# Nanobody design against a GYD family protein

The target is a GYD family protein.

Target sequence: MKYICLMKFRKKPTREMISQNLEWIEKDKKMGVKIDAIYWTLGRYDAVVIFDAPDEKTAMRMGLERAENLSAETMVAIPAEEARRLVE

Starting nanobody, numbered sequentially along the chain: QVQLVESGGGLVQAGGSLRLACIASGRTSSINIMAWFRQAPGKEREFVAAIWVIDDWTYYGESVKGRFTISRDNAKNTVYLQMNRLKPEDTAVYFCAALSLGIPGGGALLDDAFWGQGTQVTVSS

Modelled complex:
């Protein structure tokens, strides 16, 4: 299942936050998470992550693990081709 | 365009010490973080330690905190891992990694990191 997560830092990113994320990335892969892209963004949000996860509980866990430092808005997504077929 | 070569691995008795080195070459000016990871047979890769190249700020994984020290030689693009009070559980292939964080959206993925070939550390009981 594809997810898109819009993130906002609760405080300025620190070296500890970035370094701790290196530690978490391997754990996420074990849970079946595949990260397609990460962007740090200008504007209302600070980062966007596009990823696959096996279910919504796994996607939620990723957000909860990081909640002290990040506010996350996670959306379930499907490819545009699949969405178009729903209305044809 | 960054090459990493690890050295210093080997066989050591429990309680002993080893010092790993990782020499970086190539286009190293964009590297923000040097790090060590390890992978034991049949286990997932585990983060060990990281050092920020601008000011040598360090971060350690919980399993090695207090026993391992990451350091850097500013002049040589070389990072070291001093491993003390080694345990059989520390047996693994140790990989050096180099990461460029860049402007937001860059460098945060391990798939974008430069990796060494690894050096074997074996701790016997």
């Amino acid at each position: 299942m594809k997810y898109i997560c819009l993130m906002k830092f609760r405080k300025k990113p620190t070296r500890e936050m970035i370094s701790q994320n290196l530690e978490w990335i391997e754990k996420d892969k074990k849970m079946g998470v595949k990260i397609d892209a990460i962007y740090w963004t200008l504007g209302r949000y600070d980062a966007v992550v596009i990823f696959d996860a096996p279910d919504e509980k796994t996607a939620m866990r990723m957000g909860l693990e990081r909640a002290e430092n990040l506010s996350a808005e996670t959306m379930v997504a499907i490819p545009a081709e699949e969405a178009r077929r729903l209305v044809e | 365009q960054v090459q990493l070569v690890e050295s210093g691995g080997g066989l050591v008795q429990a309680g002993g010490s080893l010092r790993l080195a990782c020499i970086a070459s190539g286009r190293t000016s964009s590297i923000n973080i040097m790090a060590w990871f390890r992978q034991a047979p049949g286990k997932e890769r585990e983060f060990v330690a990281a050092i920020w190249v601008i000011d040598d700020w360090t971060y350690y994984g919980e399993s090695v905190k207090g026993r391992f020290t990451i350091s850097r030689d500013n002049a040589k693009n070389t990072v070291y891992l001093q491993m003390n009070r080694l345990k059989p559980e520390d047996t693994a292939v140790y990989f050096c990694a180099a990461l460029s964080l860049g402007i937001p959206g860059g460098g945060a993925l391990l798939d974008d990191a430069f990796w060494g070939q690894g050096t074997q550390v074996t701790v016997s009981s």

Every structure and binding outcome described here was computed, and none was measured.

## CDR3 and the surface around target W40

Trial 1 introduced L99I, P104R and G106F into the binder's CDR3, and predicted binding was stronger. I99 settled against target L22, which the leucine had only grazed. P104 had scarcely reached target W40, whereas R104 formed a salt bridge with target D46 and a hydrogen bond to the backbone of T41. F106 laid a ring against target F9 and W40, where glycine had made no lasting contact.

The pose shifted: binder E62 gained a backbone hydrogen bond to target E23, while binder Y59 left target E16 and binder D111 lost its salt bridge to target K29. Charge pairing and nonpolar packing plausibly outweighed these losses, though no single mutation could be credited. This design became the reference, the running best on which further trials were built.

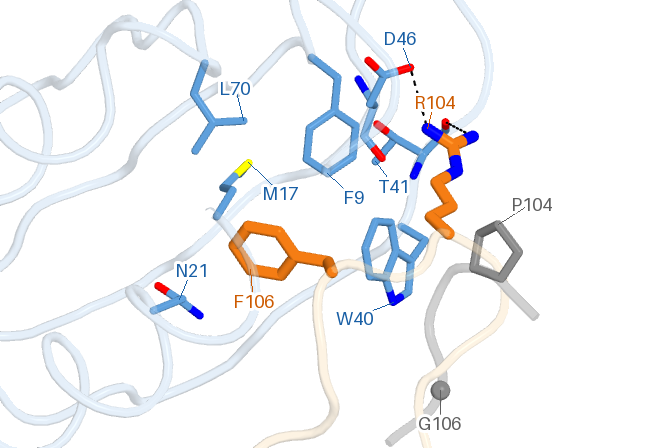
P104R and G106F near target F9, W40, T41 and D46, with the old binder laid onto the new pose (old side chains gray, new ones orange, target residues blue). Only one of the repeated predictions is pictured each time, with dashes for its possible hydrogen bonds; the text goes by what most predictions agree on, which may be fewer bonds.

## CDR2 and CDR3 along the target's helical face

Trial 2 made Y59F in CDR2, which was predicted to be neutral. The phenylalanine kept the tyrosine's packing on target S19 and Q20 but could not hydrogen-bond to E23, suggesting that the hydroxyl added little here. The reference kept Y59.

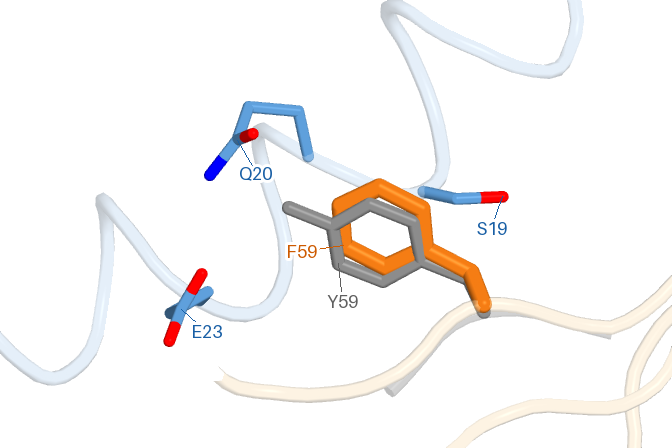
Y59F beside target S19, Q20 and E23.

In trial 3, G107V was computed to be favorable. The glycine had no stable partner, while V107 rested on target L22 and hydrogen-bonded through its backbone to target N21. A small branched side chain probably covered exposed nonpolar surface, and may also have steadied the loop. G107V was carried into the reference.

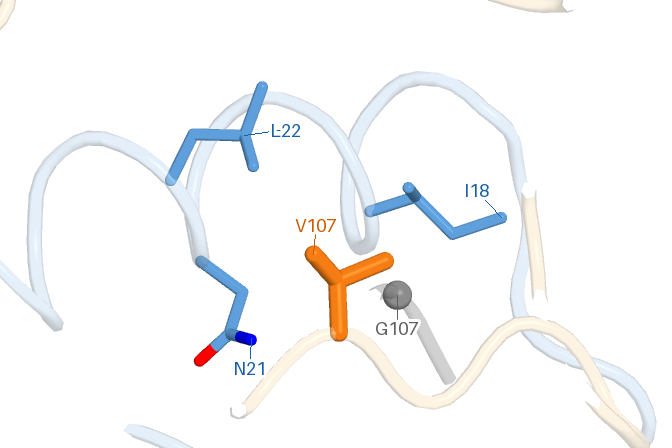
G107V beside target I18, N21 and L22.

## Binder positions 104 and 106

Trial 4 tested F106R, and the variant ranked worse. Arginine still lay on target W40 but gave up F9. Binder L110 picked up target L22, yet R104 lost its salt bridge and V107 lost its hold on both N21 and L22. A flexible, charged side chain seemed a poor substitute for a ring on this aromatic surface, and F106 stayed.

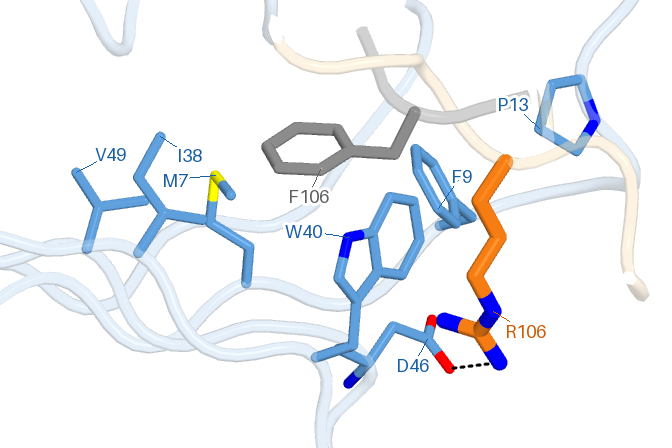
F106R near target F9, P13, W40 and D46.

With R104F in trial 5, predicted binding was weaker. The arginine had packed and paired with target D46, whereas phenylalanine lay against W40. Binder F106 gained target P13, but V107 again came away from N21 and L22. The salt bridge may have helped position the neighboring stretch of loop, so its removal could have had effects beyond one residue.

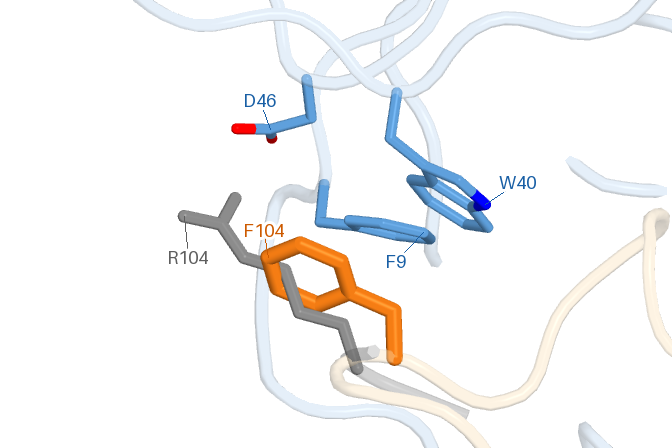
R104F among target F9, W40 and D46.

Trial 6 combined I54V, R104F and F106W, a set computed to be unfavorable. Binder position 54, in CDR2, made no persistent target contact as either residue. F104 traded target D46 for W40, while W106 kept F9 and reached P13 but left W40. Binder V107 moved from target N21 and L22 onto W40, so the added bulk appeared to rearrange the loop.

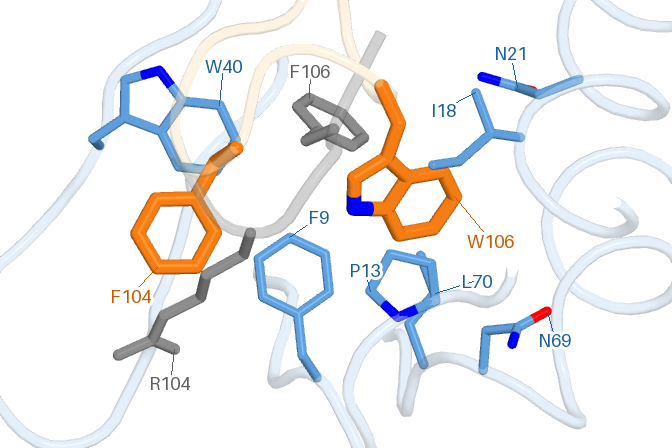
R104F and F106W near target F9, P13, N21 and W40.

Trial 7 used R104F and F106W alone and also ranked worse than the reference. The two aromatics took the same partners as in trial 6, and binder V107 abandoned target N21 and L22, this time for I38. I54V was therefore not needed to explain the previous loss.

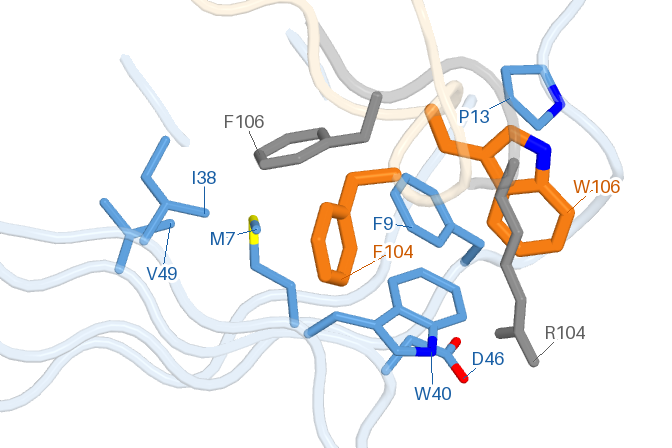
R104F and F106W near target F9, P13, I38, W40 and D46.

In trial 8, R104L with F106S was predicted to be deleterious. Leucine lay on target W40 and could not pair with D46, while serine lost F9 and only brushed W40. Binder V107 again let go of target N21 and L22. Either the missing charge or the missing ring could have been responsible, and the trial 3 design remained the reference.

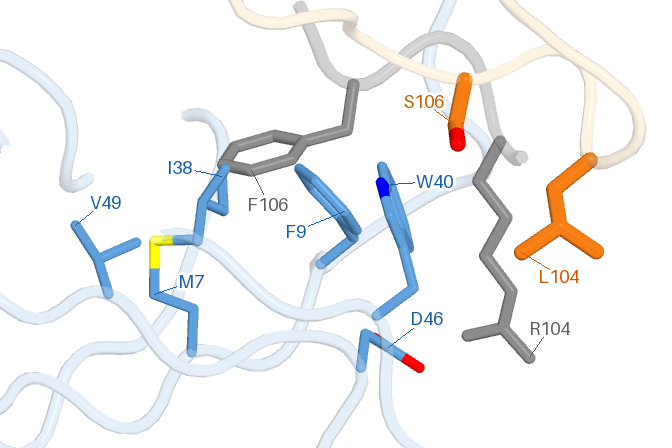
R104L and F106S near target F9, W40 and D46.

## CDR2 and binder position 110

Trial 9 paired Y59I with L110F, and predicted binding was far weaker. In the reference, binder Y59 lay on target S19 and Q20 and hydrogen-bonded to E23, while binder L110 fitted against target I25 and E26. The variant could not be placed reliably, so its contacts were unknown. Losing a flat ring at 59 or crowding the helix at 110 were both possible causes.

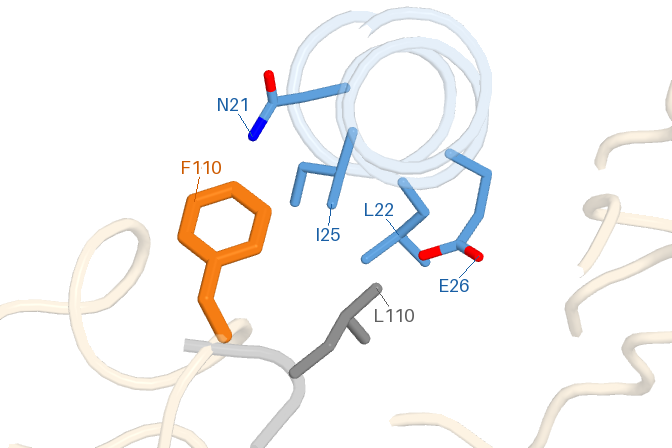
L110F beside target L22, I25 and E26, with the variant laid onto the earlier design's pose.

Y59R with L110F, in trial 10, ranked far worse as well. Arginine might in principle have paired with target E23, but no trustworthy binding arrangement emerged. L110F was shared with trial 9 and never tested alone, so its effect could not be separated from that of replacing the tyrosine.

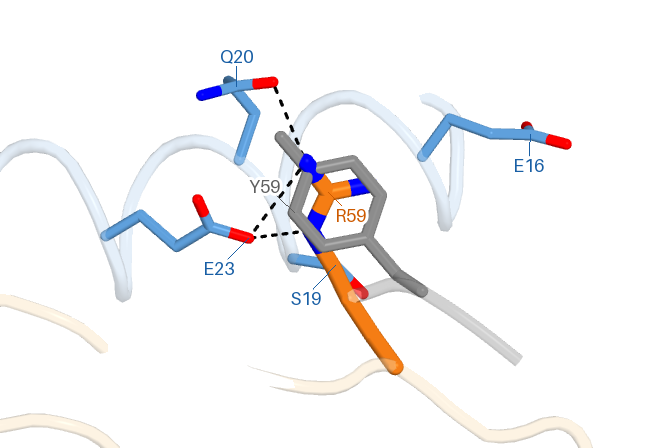
Y59R near target E16, S19, Q20 and E23.

Trial 11 made Y59P by itself, which was computed to be highly unfavorable. Again the pose was too uncertain to interpret. Proline removed the ring that had covered target S19 and Q20, and its constrained backbone, lacking an amide hydrogen, may also have distorted the binder's strand.

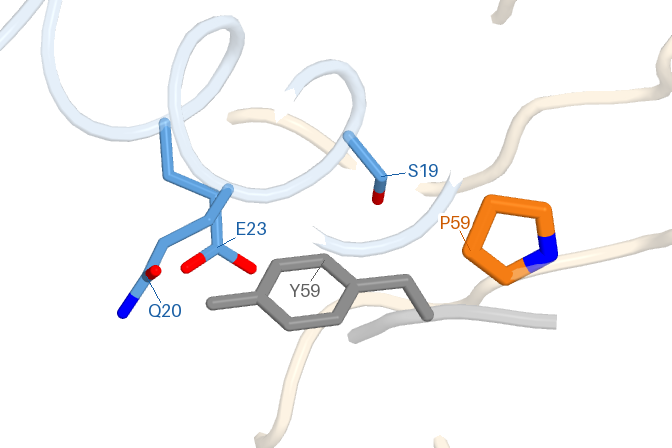
Y59P near target S19, Q20 and E23.

In trial 12, D55N together with Y59F was predicted to be severely deleterious. No dependable pose was found. Binder D55 had formed a salt bridge with target R15, which neutral asparagine could not reproduce. Because Y59F had been tolerated in trial 2, suspicion fell on the lost charge, although that comparison used an earlier reference and D55N was never tried alone. None of these CDR2 variants was kept.

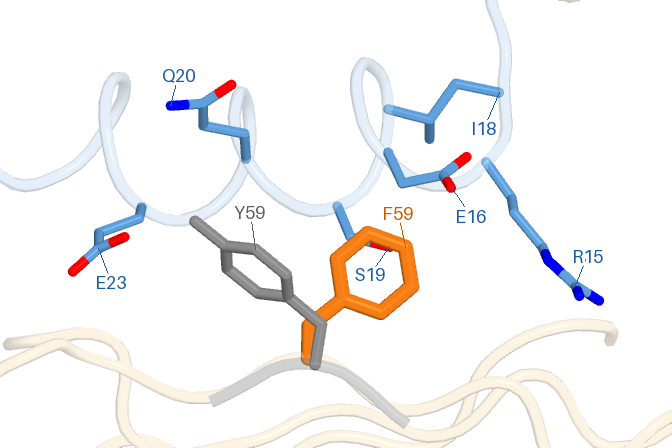
Y59F near target S19, Q20 and E23, with the variant laid onto the earlier design's pose.

## The CDR3 loop over target F9 and W40

Trial 13 isolated F106W, and predicted binding was weaker. Tryptophan retained target F9 and W40 and added P13, while binder V107 gained W40 and binder L110 gained L22. However, V107 slipped off L22 and R104 lost its salt bridge to target D46. The larger ring apparently made its extra contact at its neighbors' expense, and it was not adopted.

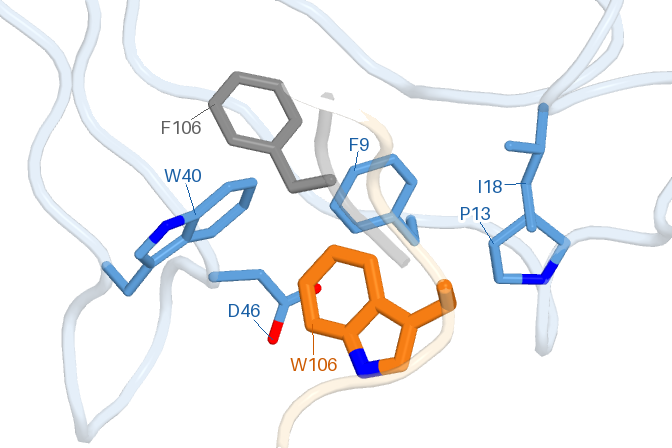
F106W near target F9, P13, W40 and D46, with the old binder laid onto the new pose.

Trial 14 brought in I54V and I103P, and the pair was predicted to be beneficial. Position 54 still had no lasting contact, but P103 rested on target W40, which the isoleucine had not engaged. In this design binder R104 lay against target F9 and W40 as well as pairing with D46, and binder F106 touched target F9, P13, M17, N21 and W40. Proline may have held the loop in a better-fitting shape, though its contribution was not isolated from I54V. Both mutations entered the reference.

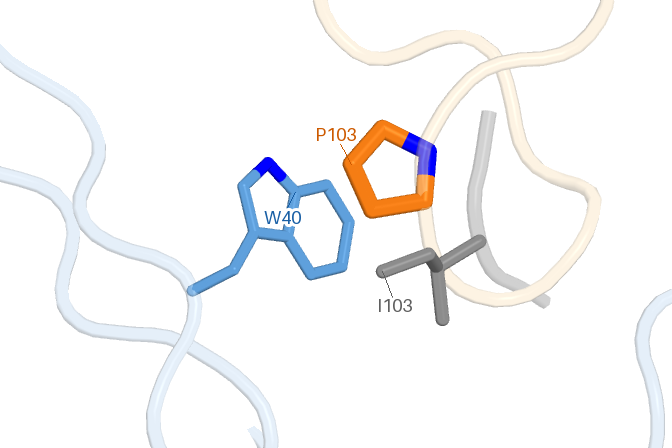
I103P beside target W40.

Trial 15 applied R104F and F106W to this new reference and ranked far worse. F104 kept only target W40, losing F9 and the salt bridge to D46. W106 held F9, P13 and W40 and reached target L70, but left M17 and N21. The two larger rings apparently fitted this loop poorly.

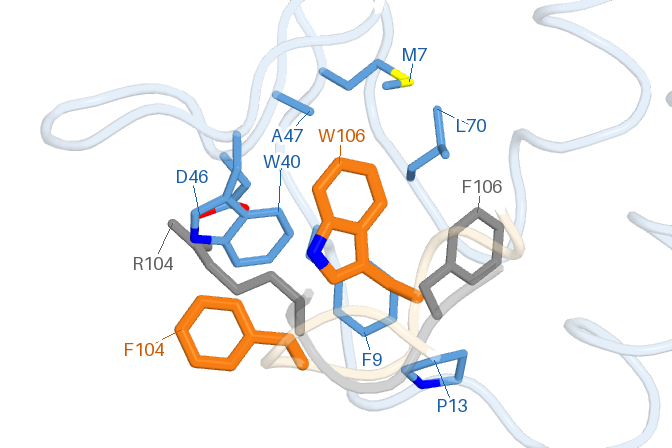
R104F and F106W near target F9, P13, W40, D46 and L70.

R104F alone, in trial 16, made predicted binding much weaker. Phenylalanine again retained only target W40. Binder P103 came off W40, and binder V107 lost target N21 and L22. As in trial 5, the disturbance spread along the loop, consistent with arginine helping to seat it.

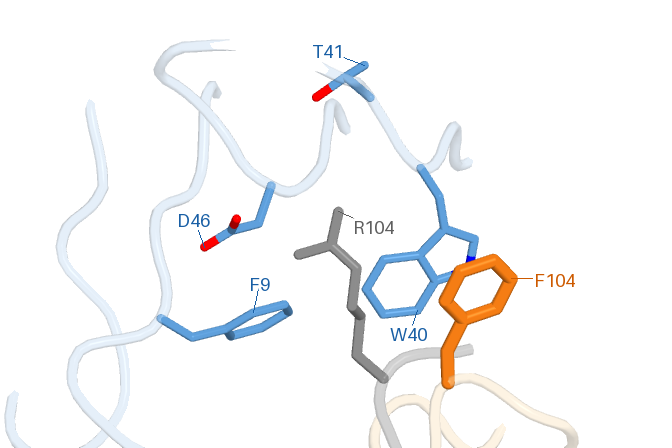
R104F near target F9, W40, T41 and D46.

Trial 17 combined R104F, F106W and A108I, and predicted binding was essentially unchanged from the reference. Binder A108 had only skimmed target I25, I38 and W40, whereas I108 packed against M7, I38 and W40. F104 now touched target F9, W40 and D46, without a salt bridge. W106 left W40 and spread across target F9, P13, M17, I18, N21, N69 and L70.

The only difference from trial 15 was A108I, which therefore recovered a large predicted loss in this background, probably by filling nonpolar space and reseating the aromatics. The salt bridge was thus replaceable, but the alternative offered no net gain and the reference stood.

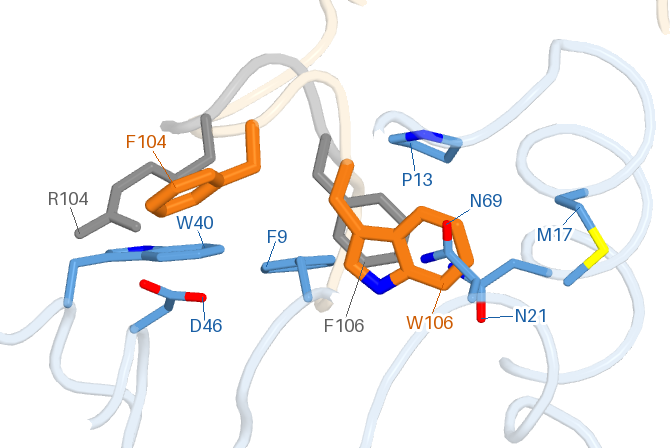
R104F and F106W near target F9, P13, M17, N21, W40, D46 and N69.

In trial 18, F106Q was computed to be strongly unfavorable. Glutamine kept target W40 but lost F9, P13, M17 and N21. Binder P103 also left target W40, R104 left F9, and V107 lost its hydrogen bond to N21. A flexible polar side chain seemed unable to fill the largely nonpolar space or support the loop around it.

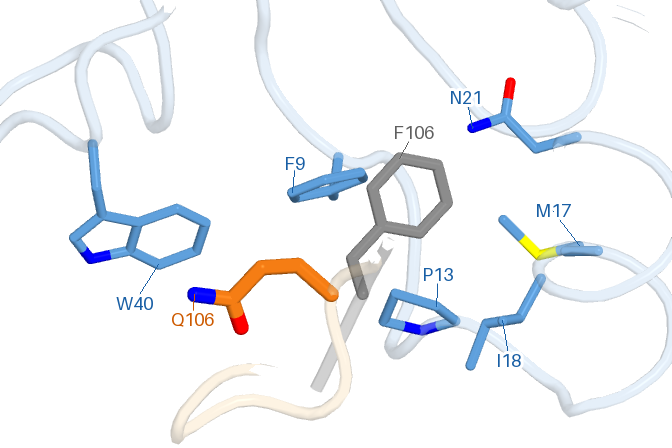
F106Q near target F9, P13, M17, N21 and W40.

## The resulting design and the target's preferences

The best design overall came from trial 14 and carried I54V, L99I, I103P, P104R, G106F and G107V. It ranked far better than the starting nanobody, and its interface was predicted with confidence.

Final sequence: QVQLVESGGGLVQAGGSLRLACIASGRTSSINIMAWFRQAPGKEREFVAAIWVVDDWTYYGESVKGRFTISRDNAKNTVYLQMNRLKPEDTAVYFCAAISLGPRGFVALLDDAFWGQGTQVTVSS

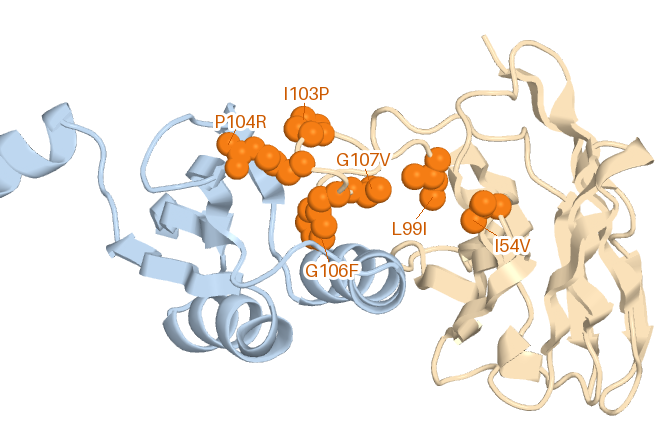
The whole final complex, with the target pale blue, the binder pale orange and side chains that differ from the start as orange spheres.

The predictions favored a CDR3 fitted closely around target F9 and W40: phenylalanine at binder 106, arginine at 104 to pair with target D46, and proline at 103, tested only alongside I54V. Valine at 107 linked this patch to target I18, N21 and L22. Aliphatic residues completed the modelled fit, with binder I99 on target L22, L101 on I18, L109 on I35 and I38, and L110 on I25 and E26.

Along the helical face, the predictions favored an aromatic ring at binder 59, with the hydroxyl apparently optional, and more tentatively an acid at 55 opposite target R15. Binder W52 and W57 near target R15, F47 on target L22 and E23, and F37 and R45 on target E26 also carried the modelled interface but were never varied.

The predictions argued against polar or charged residues at binder 106, proline at 59 and, less certainly, phenylalanine at 110. Tryptophan at 106 and phenylalanine at 104 were each disfavored alone, and together they matched the reference only when supported by isoleucine at 108. Above all, the predictions disfavored added bulk that gained a contact while displacing neighboring CDR3 residues from target D46, N21 or L22.